Researcher: A lone tryptophan is the only aromatic residue at this site on a DOMON-like domain-containing protein from Alphaproteobacteria. We start with a 77-residue minibinder.

Target: MRQRLVRHPDTPCDAVTEIGVEIARIAPTVLKLTYMVQGEIARLAIPAAAGAARTDELWRHTCFEAFAKPAGGEGYLEFNFAPSGQWAAYRFDGYRQGMRLAEDVVLPNVAVRRGPGWLEIAALADVGEGPVRLGLSAVIEAADGRKSYWALRHPPEKPDFHHPDCFALEIPAPLAS

Starting binder: KDPKLKKEMEEALALYEKVAKAPDPDLARIGAIYARAIRNQLLFMGILTPEQSKSGFDYLLRDFEEKVKEWKERKAQ

Backbone model:
């Protein structure tokens, strides 16, 4: 399935014309996410390759994100995927509550490709079994350091990817049997 | 599609499953985490390129060794 991210209106970016995300369940607990940025890539600040490593605060620079909330509770996972190959995964007990490393999740497969007019990030997110509500987002840093915030949906005021309104996509459980 | 790489991953999985049964609960947890990660790599071989499959496996081997090294250092304190 394919989704489009919406730029937050208070965070302009004229270098990027579109950010799309392709979502595919490729195993009972695993989603493949492919973020596709269209635009003048040379006007963006794209982190240099640094290899696969769990790294905090990737959102300080260009970074692609997924939030997964399993049905039946307030807890959720946050995934961060950087064009450098670095990644992070966190668990929360509720809206910004109880944050900790998701140490049981290891994500060695962040892949990046680029051309003059596009940037592609492919990653695997281990979201667990059962139906999940998904938030998809991106932080895009321009070469001048300004950031724009892109998500499936935004809450009314400031960018806030953790806000319940941002979990706009329902992913059914894998087919039983 | 790469039977040699698949065999190497299956051998690592067997090792990590033994580590997951270690008496030390911290070491056992490391074994369980990386056994799950290798199972995922095996499942994804049909989707990943051969280069991605090998790169992911090499990362898991290195990261597992780092976690075990950190565990040994904590025990030595």
């Amino acid at each position: 399935m394919r989704q489009r991210l919406v730029r937050h209106p208070d965070t302009p970016c004229d270098a990027v014309t579109e950010i799309g995300v392709e979502i595919a369940r490729i195993a009972p607990t695993v989603l493949k996410l492919t973020y596709m940025v269209q635009g003048e890539i040379a006007r963006l600040a794209i982190p240099a390759a640094a290899g696969a490593a769990r790294t905090d605060e990737l959102w300080r620079h260009t970074c692609f994100e997924a939030f997964a909330k399993p049905a039946g509770g307030e807890g959720y996972l946050e995934f961060n995927f950087a064009p450098s190959g670095q990644w992070a995964a966190y668990r929360f007990d509720g809206y910004r509550q109880g944050m900790r490393l998701a140490e049981d999740v290891v994500l060695p497969n962040v892949a990046v490709r680029r051309g003059p007019g596009w940037l592609e990030i492919a990653a695997l997110a281990d979201v667990g079994e059962g139906p999940v509500r998904l938030g998809l987002s991106a932080v895009i840093e321009a070469a001048d350091g300004r950031k724009s915030y892109w998500a499936l949906r935004h809450p009314p005021e400031k960018p806030d990817f953790h806000h319940p309104d941002c979990f706009a996509l329902e992913i059914p459980a894998p087919l039983a049997s | 599609k790469d039977p040699k790489l698949k065999k190497e991953m299956e051998e690592a999985l067997a090792l990590y499953e033994k580590v997951a049964k270690a008496p030390d609960p911290d070491l056992a947890r490391i074994g369980a985490i990386y056994a799950r990660a290798i199972r995922n790599q095996l499942l994804f071989m049909g989707i990943l390129t051969p280069e991605q499959s090998k790169s992911g496996f090499d990362y898991l081997l290195r990261d597992f060794e780092e976690k075990v090294k950190e565990w040994k250092e904590r025990k030595a304190q």

Modeller: All the structures and binding outcomes here come from computational prediction, not measurement. Each candidate makes substitutions in the parent, meaning the best binder so far.

Researcher: Take N40W with Y59R. In helix 2, N40 grazes target V30 and D126; in helix 3, Y59 rests on target A52, A53 and P108. Does the pair improve predicted affinity?

Modeller: No, it is predicted to be poorer. The binder shifts, W40 meets target A27, V30, P108 and L124, and R59 keeps only A53. Added bulk or the lost aromatic ring could be responsible.

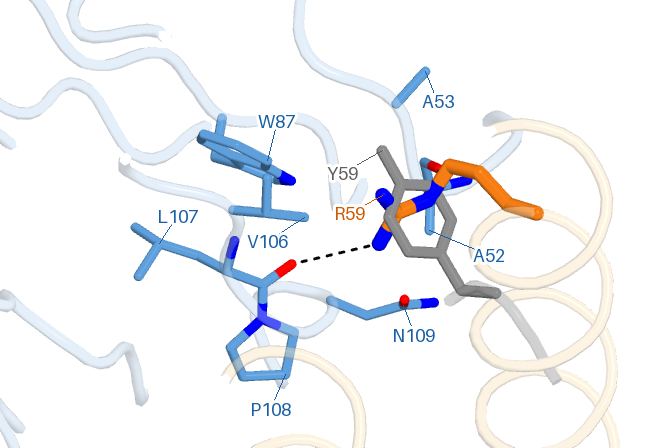
Y59R near target A52, A53 and P108, with the old side chain gray, the new one orange and target residues blue. Each close-up shows one of several predicted models, with close polar atoms joined by dashes; the text goes by what most predictions agree on, which may be fewer bonds.

Researcher: Q52, in helix 3, brushes target N109 and A111. Does Q52R weaken or strengthen modelled binding?

Modeller: Neither; the prediction holds steady. R52 packs against both and hydrogen-bonds to the N109 backbone, but binder Y59 and L60 trade target P108 for L107, perhaps offsetting the gain.

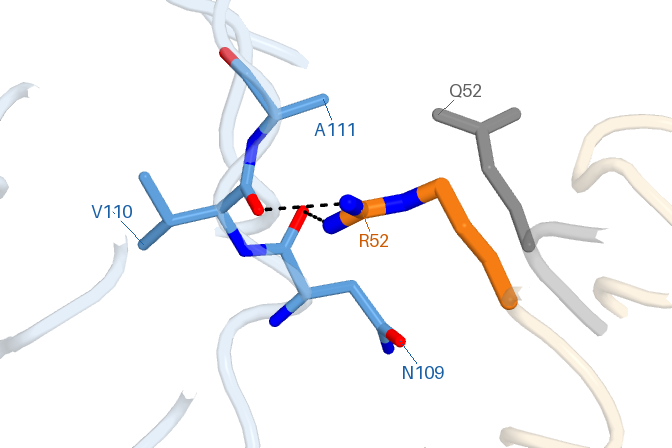
Q52R beside target N109 and A111.

Researcher: My claim is that R36E with Y59I models as a better binder. R36, in helix 2, forms a salt bridge with target D126, and Y59 covers target A52, A53 and P108. Agree?

Modeller: I disagree; predicted binding is far worse. No reliable pose emerges, so there are no new contacts to interpret, and this pair cannot apportion blame.

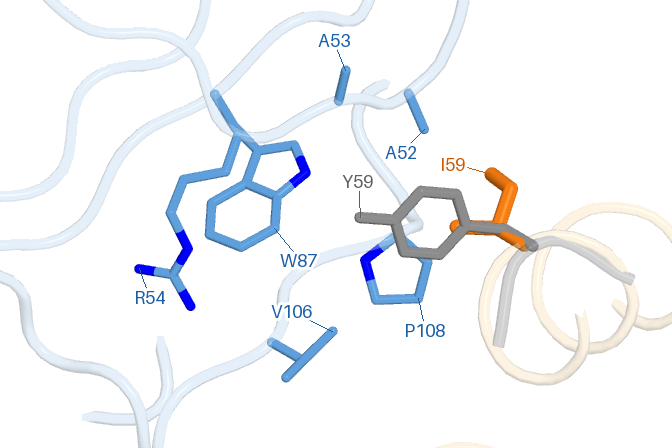
Y59I laid onto the parent's pose, near target A52, A53 and P108.

Researcher: Does R36E alone, replacing that partner of target D126, give better predicted affinity?

Modeller: No, far poorer in the model. The salt bridge disappears and E36 merely skims target T29. An acid facing D126 probably turns attraction into repulsion, and this substitution suffices for a large loss.

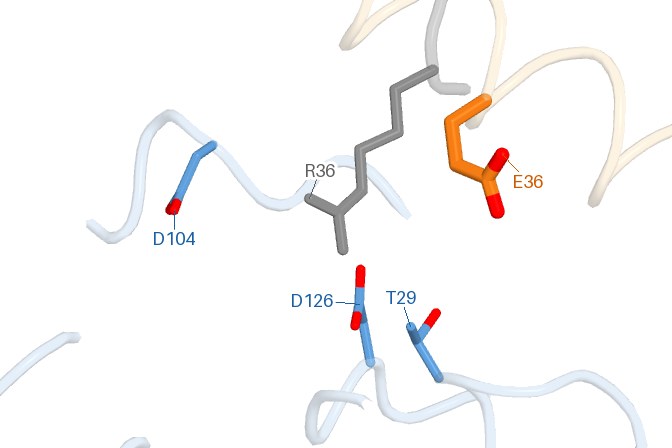
R36E with target T29, D104 and D126.

Researcher: F44, in helix 2, lies against target I26, V30 and L124, and L60, in helix 3, against V106 and P108. Which way does F44V with L60W move predicted binding?

Modeller: It is predicted to weaken greatly. V44 touches target P108 and L124, W60 reaches the target's tryptophan, W87, and V106, and binder Y34 loses V106. Valine may underfill its patch, or tryptophan may crowd its neighbours.

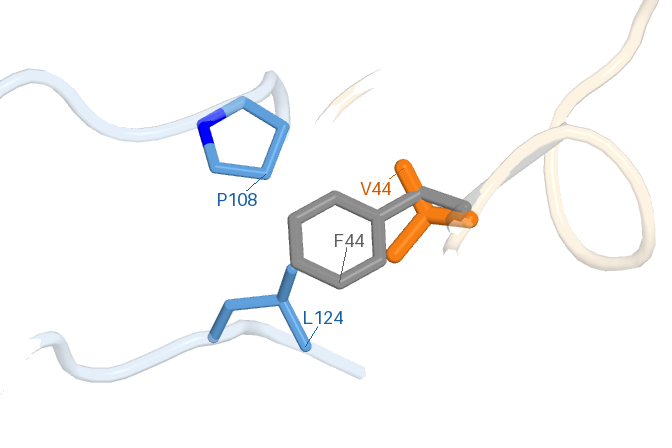
F44V near target P108 and L124, with the old binder laid onto the new pose.

Researcher: Q41, in helix 2, lightly contacts target P108 and N109. I propose that Q41I binds better in the model.

Modeller: I disagree; it is predicted to be about equal. I41 only grazes N109, so the added hydrophobic surface seems to find little to cover.

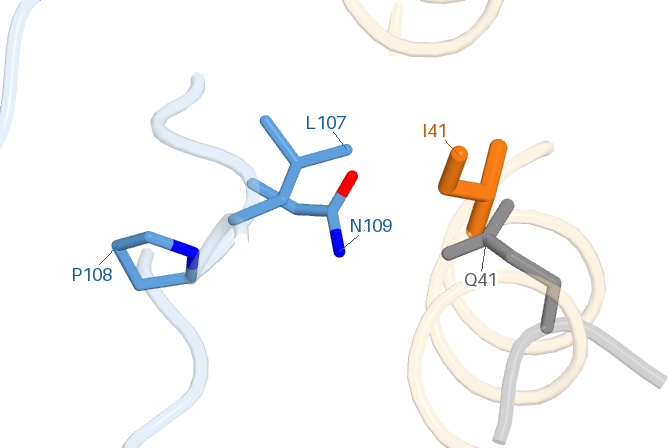
Q41I near target P108 and N109.

Researcher: Consider F44I with G56W. F44 sits on target I26, V30 and L124, while G56, in helix 3, scarcely meets P108 and N109. Is predicted affinity higher?

Modeller: No, it is computed to be lower. I44 contacts target N109 and L124, and W56 spreads over A52, W87 and L107 through V110, while binder Y59 and L60 lose P108. The tryptophan may displace useful packing, though isoleucine could also be at fault.

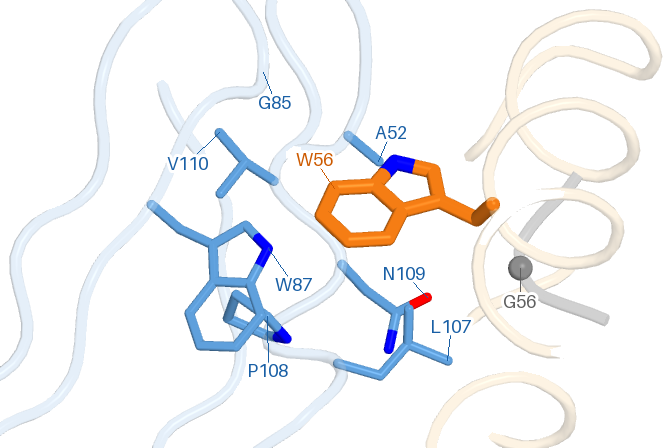
G56W among target A52, W87 and L107 through V110.

Researcher: In helix 2, I33 packs against target D104 and Y34 against V106. Does I33V with Y34H weaken or strengthen modelled binding?

Modeller: Neither, by the prediction. V33 keeps D104, and H34 has no lasting contact. Binder A37 picks up V106, which may compensate.

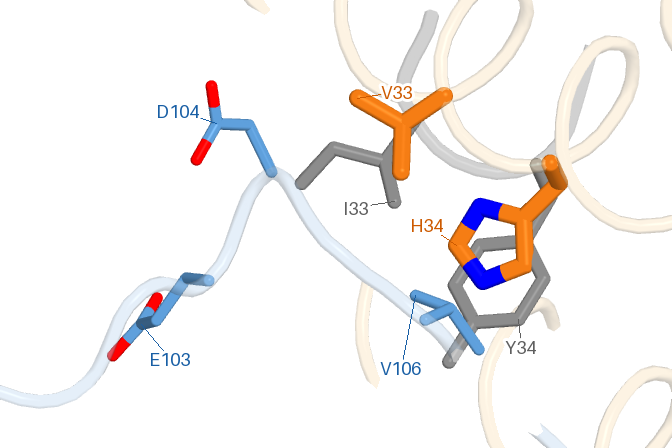
I33V and Y34H near target E103, D104 and V106.

Researcher: Suppose I claim that I33F, at that same contact with target D104, is predicted to bind better.

Modeller: Then I disagree; it models far worse. F33 touches target E103, D104 and V106, but binder Y34 and L60 lose V106, and Y59 loses P108. Since valine is tolerated, the ring is probably too bulky here.

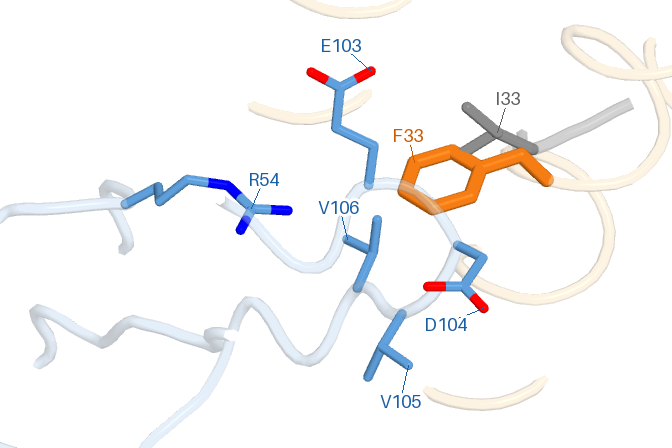
I33F against target E103, D104 and V106.

Researcher: R29, in helix 2, makes a salt bridge with target E103. Does R29K raise predicted affinity?

Modeller: No, it is expected to stay about equal. K29 keeps the charge but finds no steady partner, suggesting that this bridge contributes little.

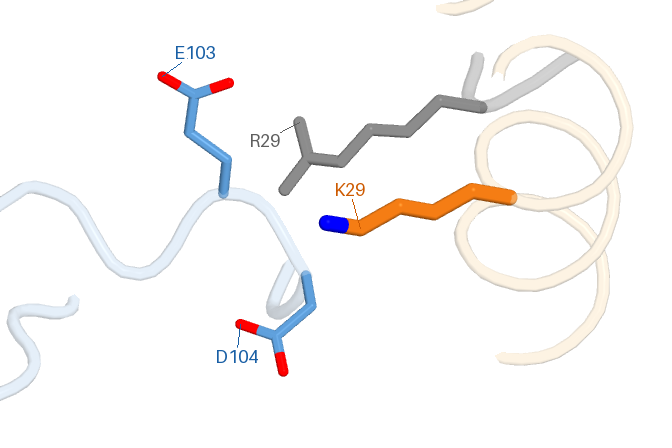
R29K near target E103 and D104.

Researcher: G46, in helix 2, has no stable target contact, and Q52 brushes target N109 and A111. What does G46D with Q52E do to modelled binding?

Modeller: It strengthens predicted binding, and this candidate becomes the parent. E52 forms a salt bridge with target R113 and hydrogen-bonds to the V112 backbone, while D46 makes no steady contact. Binder N40 also gains a hydrogen bond to target D126. Charge pairing at 52 is a plausible cause, but neither substitution is isolated.

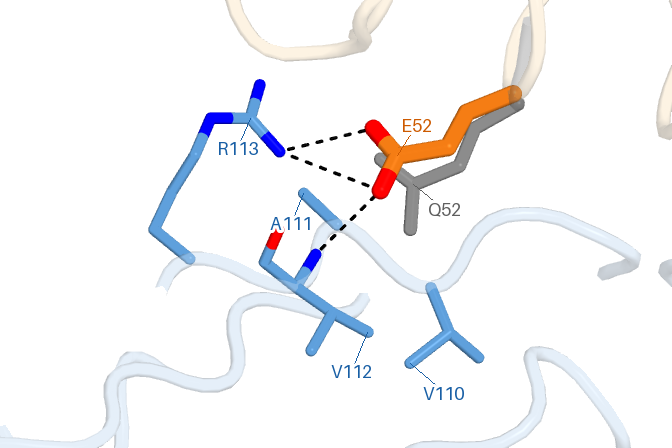
Q52E near target V112 and R113, with the old binder laid onto the new pose.

Researcher: F57, in helix 3, holds no contact with the target. Would you agree that F57L models as a better binder?

Modeller: No, predicted binding is about the same. L57 also stays clear of the target, which probably explains the indifference.

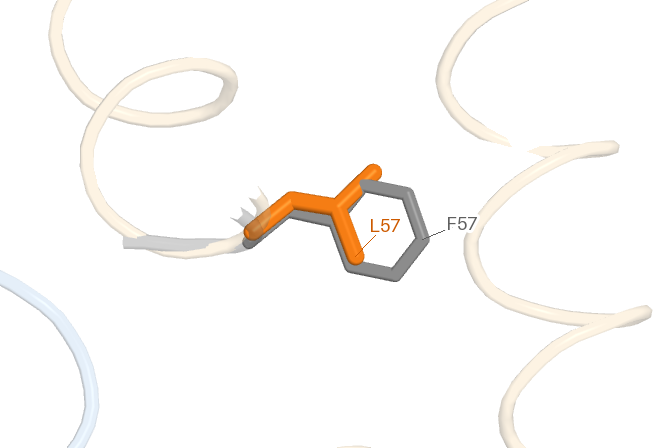
F57L, with no target residue close enough to draw.

Researcher: P50, also in helix 3, has no steady target contact. Does P50D improve predicted affinity?

Modeller: No, it stays roughly level in the model. D50 finds no partner either, so its charge seems to matter little.

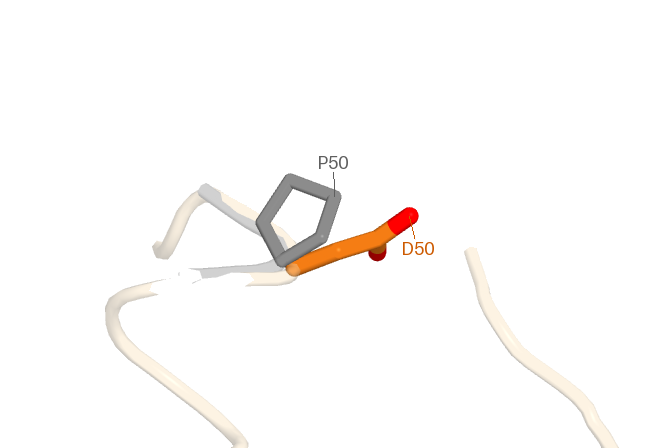
P50D, with no target residue near enough to show.

Researcher: In this parent, F44 contacts target K32, N109, A111, A122, A123 and L124, and L60 contacts P108. Does F44W with L60F weaken or strengthen predicted binding?

Modeller: Neither; it is computed to hold steady. W44 keeps most of that patch, exchanging K32 for P108, and F60 moves to target V106 and L107. There appears to be room for both rings, without net benefit.

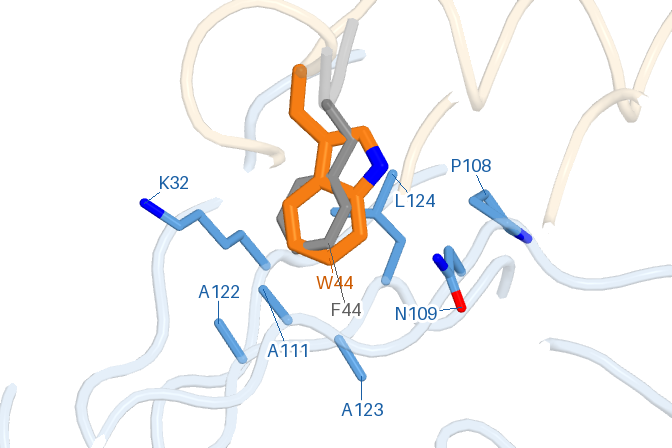
F44W among target P108, N109, A111 and L124.

Researcher: I claim that F44L, on that same broad patch, gives a better predicted binder.

Modeller: I disagree; it models about equal. L44 touches just target P108 and L124, while binder N40 gains L124 and I47 gains A111. Neighbours may make up the difference, so a ring seems optional.

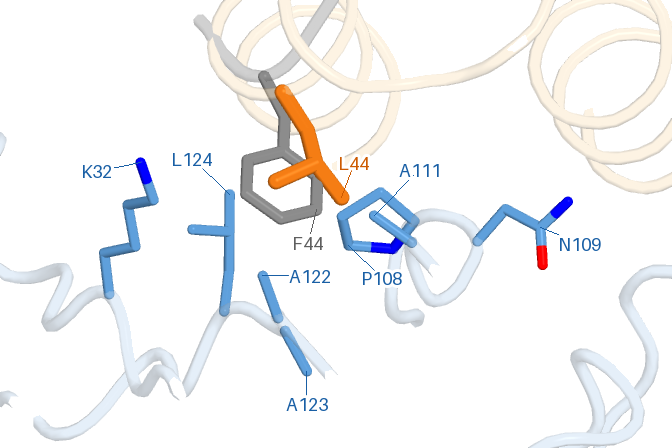
F44L near target P108 and L124.

Researcher: L48, in the loop between helices 2 and 3, packs against target N109 and A111. Does L48G give better predicted affinity?

Modeller: Yes, the modelled affinity is better, and this becomes the parent. G48 only skims target A111 and R113, while binder L43 gains V30 and F44 trades A122 and A123 for V110. The contacts do not clearly explain the gain; glycine's flexibility may let the helices settle.

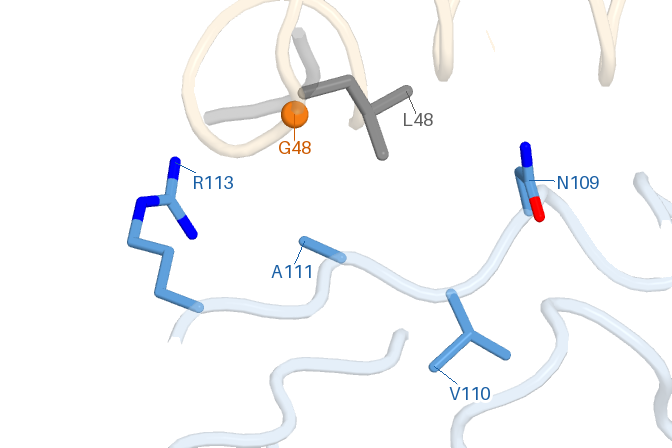
L48G near target N109, A111 and R113.

Researcher: E52 packs against target A111 and hydrogen-bonds to the N109 and V112 backbones, while D63, in helix 3, grazes target V106. Does E52F with D63W weaken or strengthen modelled binding?

Modeller: It weakens sharply in the prediction. F52 rests on A111 and V112 without those hydrogen bonds, W63 has no lasting contact, and binder S55 loses its bond to the target A52 backbone. Lost polar pairing is a likely cost, though W63 may contribute.

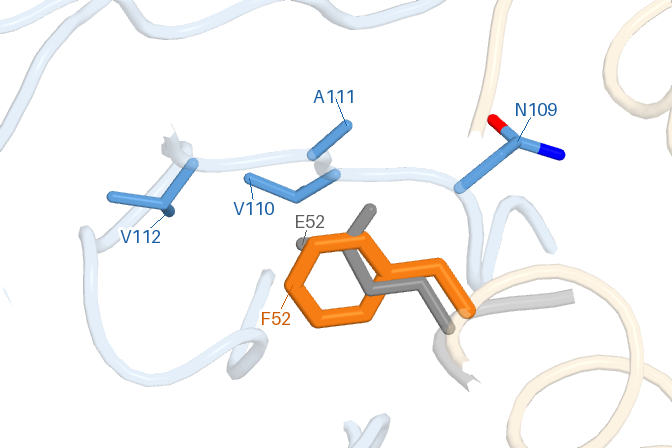
E52F beside target N109, A111 and V112.

Researcher: Which design comes out best overall?

Modeller: The one carrying G46D, L48G and Q52E. It is predicted to bind far better than the start, with a confidently modelled interface.

Final binder: KDPKLKKEMEEALALYEKVAKAPDPDLARIGAIYARAIRNQLLFMDIGTPEESKSGFDYLLRDFEEKVKEWKERKAQ

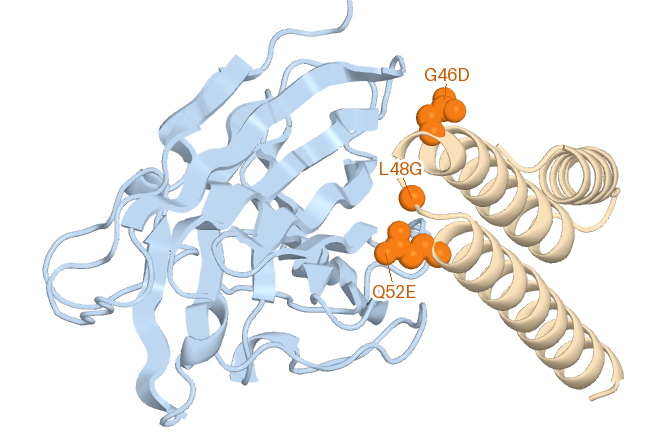
The final complex, with the target pale blue, the binder pale orange and side chains that differ from the start as orange spheres.

Researcher: What does this target want from a binder?

Modeller: The predictions favor arginine at binder position 36, facing target D126, with N40 hydrogen-bonding alongside. They favor glycine at 48 and, together with D46, glutamate at 52. That glutamate holds the target backbone at N109 and V112, although its R113 salt bridge is absent from the final model.

Hydrophobic packing carries much of the rest. Binder L43 covers target I26 and V30, I47 meets K32 and L124, Y59 lies on A52, A53 and W87, and Y34, A37 and L60 gather around V106. Position 44, over target P108 through A111, takes phenylalanine, leucine or, alongside F60, tryptophan, while 33 suits isoleucine or valine.

The predictions argue most clearly against glutamate at 36 and phenylalanine at 33. Valine or isoleucine at 44, phenylalanine at 52, replacing Y59, and tryptophan at 40, 56, 60 or 63 all appear in poorer candidates, but only in pairs, so those warnings are less certain.